A proline sits in a loop of this ferredoxin, right after a cysteine, in a site that mixes hydrophobic side chains with acidic ones. The ferredoxin is the target, and the binder is a 122-residue nanobody.

Target sequence: MADKADKVPENVPGPYYVDEECIACGICIETAPENFKMNEDGSKAYVYRQPETDEEIDTCEDALAECPVDAIGNDG

Starting nanobody: QVQLQESGGGLVQAGGSLRLSCAASGTDTSTAVMGWYRQAPGKEREFVATIASNGRTKYADSVKGRFTISRDNAKNTVYLQMNSLKPEDTAVYYCAVWLPYYDLGYHVDRYWGQGTQVTVSS

That proline is Pro68, numbering sequentially along each chain rather than by an antibody scheme. All structures and effects here are predictions from a structural model, plausible but unverified by experiment. Each mutation is in the nanobody, and each mutant is compared with the template, meaning the best design so far.

Start with tryptophan 98 to isoleucine in CDR3, where the tryptophan rests against the target's Ile27. Scored against the template, this mutant is predicted to bind worse. The model cannot place it reliably, so its contacts are unknown. Isoleucine is still hydrophobic, but it probably lacks the reach and broad face of the indole ring.

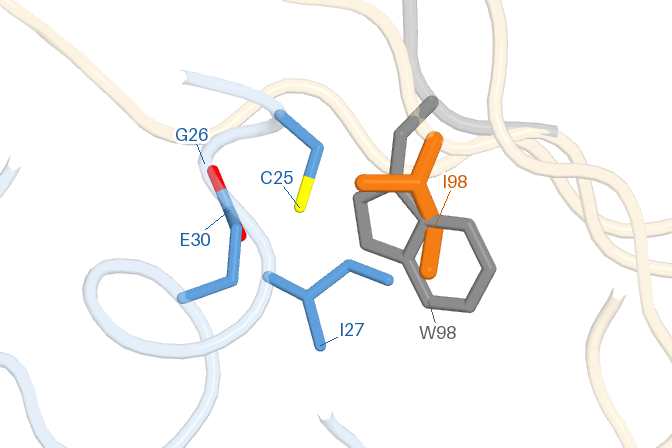
Tryptophan 98 to isoleucine, overlaid on the template's pose, with the old side chain gray, the new one orange, and target residues Cys25, Gly26, Ile27 and Glu30 blue. In every panel, a dashed line is a polar contact in that particular model; a bond that most other predictions lack is treated as absent in the text.

Arginine 110 to tyrosine changes a CDR3 residue that forms a salt bridge with the target's Glu30. Swap in the tyrosine and the nanobody ends up a much weaker binder in the model. No dependable arrangement of the complex emerges, but the likely cost is the charge, since a neutral phenol cannot form an ion pair with a carboxylate.

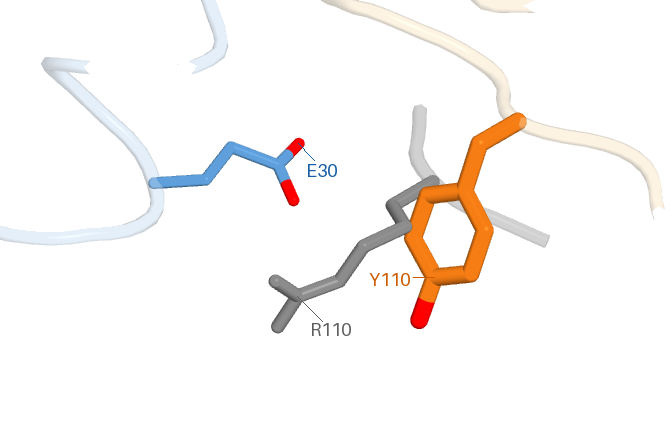
Arginine 110 to tyrosine, beside the target's Glu30.

In CDR1, valine 33 to leucine alters a side chain nestled against the target's Cys25, Ile27 and Pro68. The computed result is a large loss in affinity, with the binding geometry left uncertain. Leucine is longer and branches farther from the backbone, so it may crowd a spot that compact valine already fills.

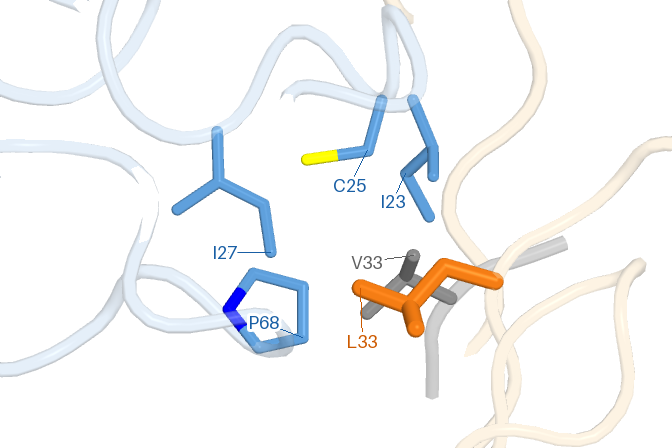
Valine 33 to leucine, with target residues Ile23, Cys25, Ile27 and Pro68.

Lysine 58 to tyrosine is in CDR2. The lysine hydrogen-bonds to the target backbone at Leu64 and Ala65, lies against Ala65, Cys67 and Asp70, and forms a salt bridge with that aspartate. Introducing tyrosine is expected to lower binding sharply. The mutant has no trustworthy placement. Presumably a rigid, neutral ring cannot serve backbone carbonyls and a carboxylate together as lysine's ammonium group can.

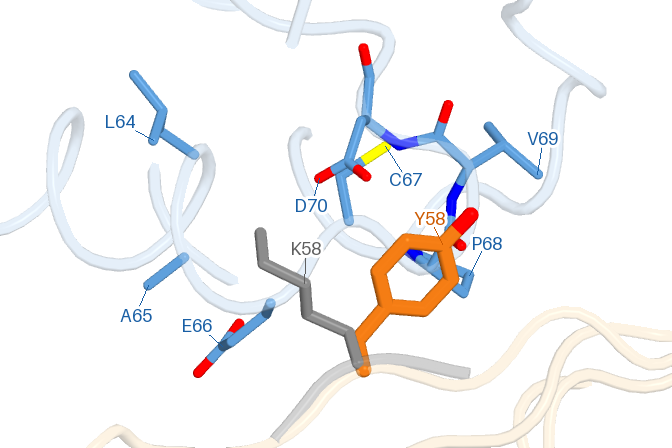
Lysine 58 to tyrosine, overlaid on the template's pose, with the target stretch from Leu64 to Asp70.

Alanine 52 to proline, also in CDR2, replaces a small residue touching the target's Pro68. Introduce it and what you get is a steep decline in predicted binding. The model settles on no clear complex. Proline adds bulk, restricts the backbone and removes an amide hydrogen, any of which could disturb this close approach.

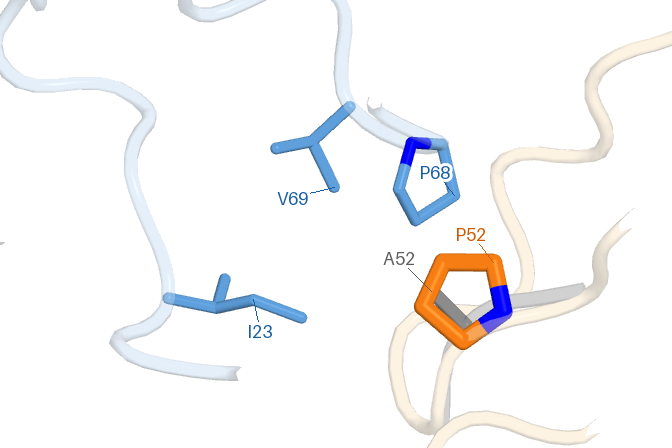
Alanine 52 to proline, superimposed on the template near target residues Ile23, Pro68 and Val69.

With arginine 56 to tryptophan, the original CDR2 residue pairs with the target's Glu21 and both leans on Val69 and hydrogen-bonds to its backbone. Set against the template, the mutant's modelled binding is judged worse. Its contacts cannot be read with confidence. Tryptophan could in principle cover a valine, but it offers the glutamate no charge, which may account for the loss.

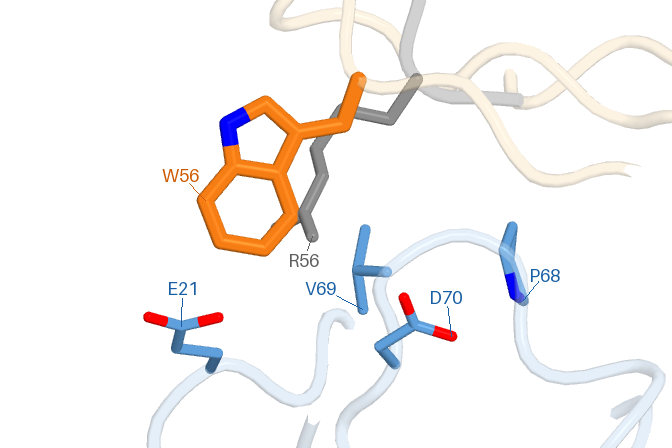
Arginine 56 to tryptophan, with target residues Glu21, Pro68, Val69 and Asp70.

Arginine 110 to tryptophan returns to the salt-bridge partner of the target's Glu30. With tryptophan swapped in, the nanobody comes out a weaker predicted binder, and its position on the target is unresolved. The drop is milder than with tyrosine, but both results suggest that aromatic surface is a poor substitute for positive charge here.

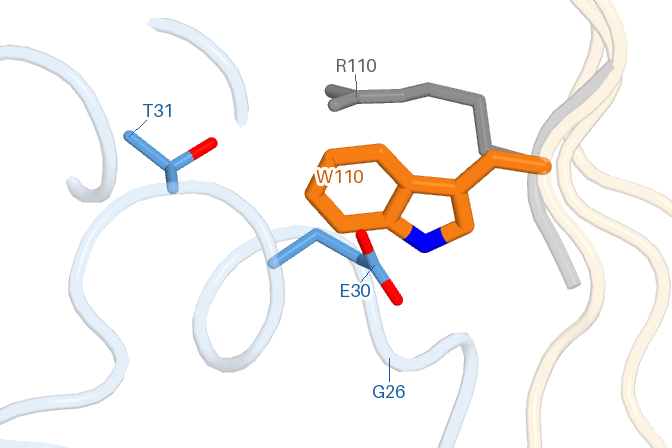
Arginine 110 to tryptophan, overlaid on the template's pose, with target residues Gly26, Glu30 and Thr31.

Threonine 50 to arginine changes a CDR2 residue that hydrogen-bonds to the backbone of the target's Glu66. Scored against the target, this mutant shows a large loss in predicted affinity. There is no reliable structure to inspect. Arginine looks attractive beside a glutamate, but threonine's short reach to the backbone suggests a gap too narrow for it.

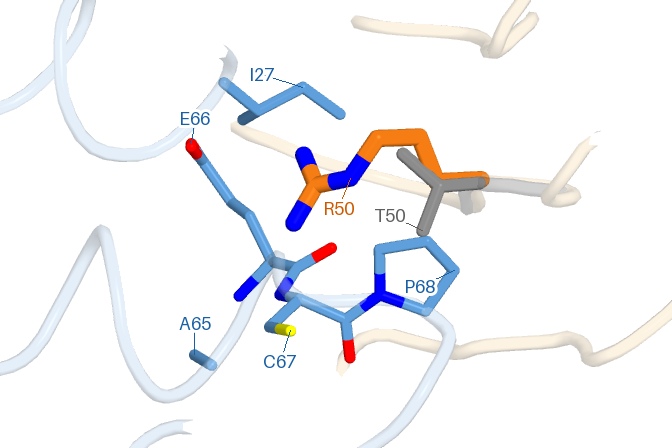
Threonine 50 to arginine, superimposed on the template, with the target's Ile27 and Ala65 through Pro68.

Tyrosine 106 to leucine is in CDR3, where the tyrosine contacts the target's Met38 and hydrogen-bonds to the backbone of Ala24. Introducing leucine lowers computed binding. Where the mutant would sit is unclear, though a shorter, branched side chain plausibly covers this surface less well than a flat ring.

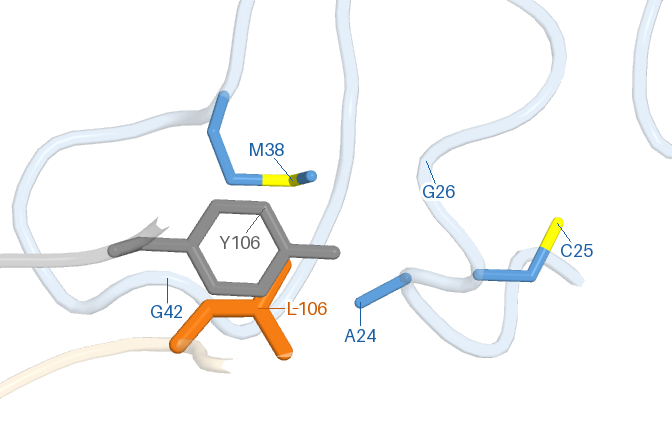
Tyrosine 106 to leucine, with target residues Ala24, Cys25, Gly26, Met38 and Gly42.

Tyrosine 106 to histidine puts a different ring in place of the one meeting the target's Ala24 and Met38. Make this change and you get a decline in modelled binding, again without a well-defined complex. Histidine is smaller and more polar, so aromatic character alone seems insufficient beside the methionine.

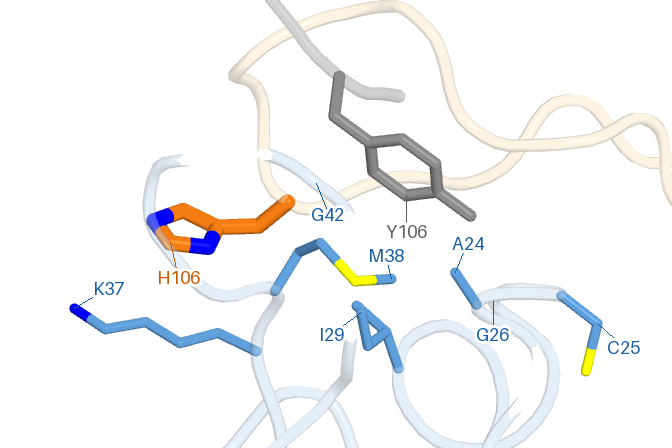
Tyrosine 106 to histidine, overlaid on the template's pose, with target residues including Ala24, Gly26, Ile29 and Met38.

Threonine 57 to methionine involves a CDR2 residue that only grazes the target's Pro68. Compared with the template, the mutant is predicted to bind worse. It cannot be positioned with any certainty, and so faint an original contact does not explain the loss. A longer side chain might unsettle the nanobody's neighbouring Arg56 and Lys58.

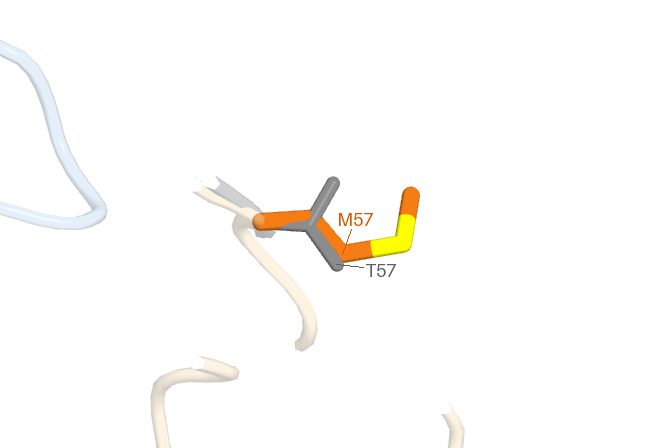
Threonine 57 to methionine, superimposed on the template, with no target residue near enough to draw.

Tyrosine 106 to phenylalanine removes the hydroxyl from the residue that bonds to the target's Ala24 backbone and touches Met38. Swap in phenylalanine and the nanobody ends up a stronger predicted binder, so this mutant becomes the template. The hydrogen bond is gone, but the ring keeps Met38 and now also lies against the target's Gly26 and Ile29. Elsewhere, the nanobody's Lys58 gains contact with the target's Pro68, and its Val108 with the target's Glu30. Taken with leucine and histidine, this suggests that the patch prefers a flat, nonpolar ring, which may settle more snugly without a hydroxyl to accommodate.

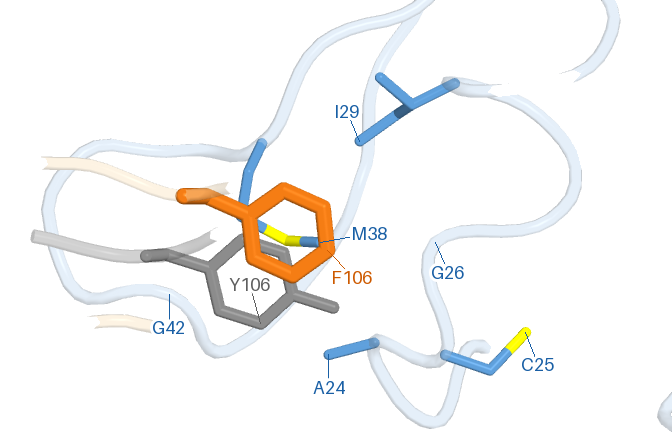
Tyrosine 106 to phenylalanine, with target residues including Ala24, Gly26, Ile29 and Met38.

Alanine 52 to lysine, made with Phe106 in place, revisits the methyl group facing the target's Pro68. The modelled outcome is a large loss in affinity, with no credible binding arrangement. Since both proline and lysine fare badly, the simplest reading is that there is little room here, however acidic the wider site.

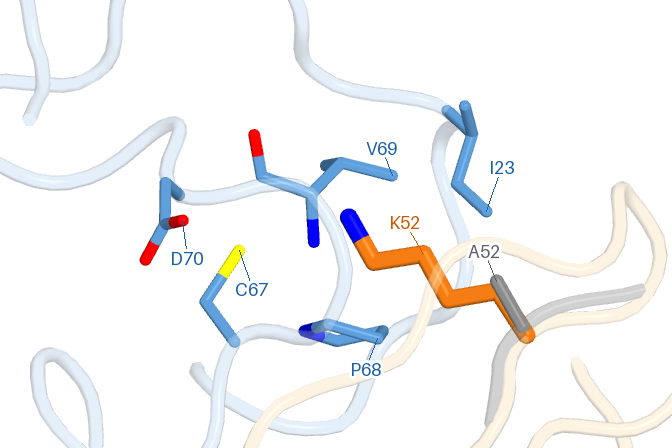
Alanine 52 to lysine, overlaid on the template's pose, with the target's Ile23 and Cys67 through Asp70.

Lysine 58 to tyrosine comes up again on this template, where the lysine touches the target's Pro68 as well as Leu64, Ala65, Cys67 and Asp70. Introducing tyrosine is predicted to lower binding greatly, and the complex is once more poorly defined. Seeing this in both backgrounds supports the idea that the lysine's salt bridge and backbone hydrogen bonds are hard to replace.

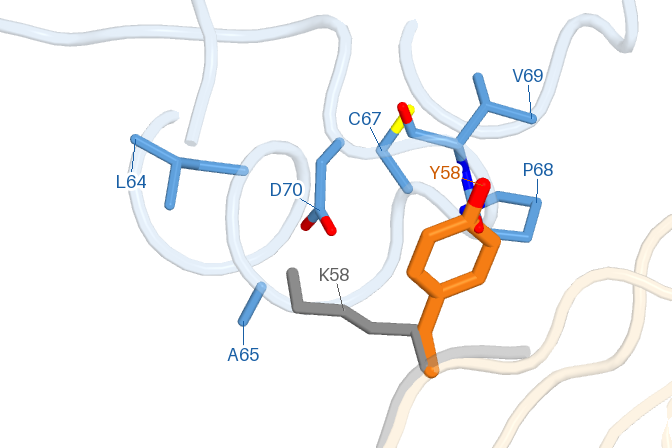
Lysine 58 to tyrosine, superimposed on the Phe106 template, with target residues including Leu64, Ala65, Pro68 and Asp70.

Threonine 57 to serine trims a methyl group from the residue brushing the target's Pro68. Introduce it and what you get is an improvement in computed binding, and Ser57 joins Phe106 in the template. Serine still only skims Pro68, while the nanobody's Lys58 loses its contact with the target's Cys67, so the contacts do not explain the gain. Given the methionine result, a smaller side chain may simply suit this part of CDR2.

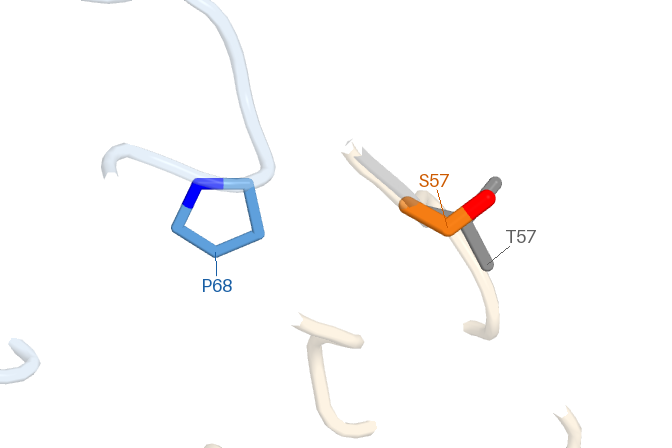
Threonine 57 to serine, near the target's Pro68.

Threonine 31 to aspartate changes a residue in the nanobody's CDR1 that has no persistent contact with the target. Scored against the template, its predicted binding is judged better, and Asp31 is carried forward too. The aspartate makes no lasting contact either. However, the nanobody's Lys58 regains the target's Cys67, and its Arg110 adds a hydrogen bond to the target's own Thr31. The benefit therefore looks indirect, perhaps arising from a shift in loop conformation.

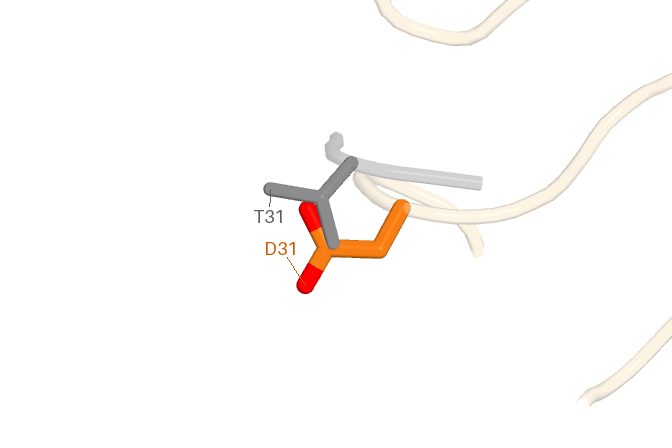
Threonine 31 to aspartate in the nanobody, with no target residue close enough to show.

Tryptophan 98 to glycine removes a side chain that, in the current template, rests on the target's Ile27 and Glu30 and hydrogen-bonds to that glutamate. Put in glycine and the nanobody ends up a far weaker binder in the prediction, with no convincing placement. Losing the whole indole probably leaves a gap and loosens CDR3, which fits the smaller loss seen earlier with isoleucine.

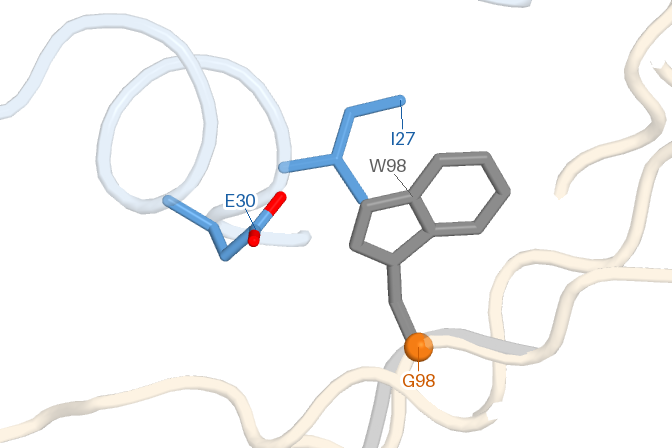
Tryptophan 98 to glycine, overlaid on the template's pose, with target residues Ile27 and Glu30.

The best design overall combines tyrosine 106 to phenylalanine, threonine 57 to serine and threonine 31 to aspartate. It is predicted to bind far better than the starting nanobody, and its interface is modelled with confidence.

Final sequence: QVQLQESGGGLVQAGGSLRLSCAASGTDTSDAVMGWYRQAPGKEREFVATIASNGRSKYADSVKGRFTISRDNAKNTVYLQMNSLKPEDTAVYYCAVWLPYYDLGFHVDRYWGQGTQVTVSS

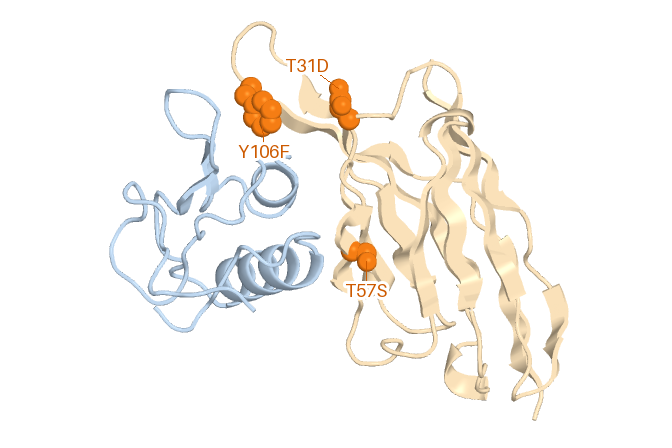
The whole final complex, with the target pale blue, the nanobody pale orange, and its changed side chains Asp31, Ser57 and Phe106 as orange spheres.

For this target, the predictions favor a close fit over the hydrophobic residues. The nanobody's compact Val33 and small Ala52 meet the target's Pro68, while its broad Trp98 covers the target's Ile27 and reaches Glu30. At nanobody position 106, phenylalanine is the best of the side chains tried against the target's Gly26, Ile29 and Met38, even at the price of a hydrogen bond.

They also favor positive charge where it has a specific partner: the nanobody's Arg56 with the target's Glu21, Lys58 with Asp70, and Arg110 with Glu30 and, in the final model, Glu66. The target's exposed backbone takes hydrogen bonds from the nanobody's Arg56, Lys58 and short, polar Thr50. The nanobody's Tyr37, Phe47 and Val108 also make contact, but no mutant tests them. At the margins, serine at 57 and aspartate at 31 are preferred, for less certain reasons.

What the predictions discourage is trading those charged residues for aromatics, shrinking Trp98, or putting larger side chains at 33, 50, 52 or 57. Even on this acidic surface, an added arginine or lysine is disfavored where a small residue already sits close against the target.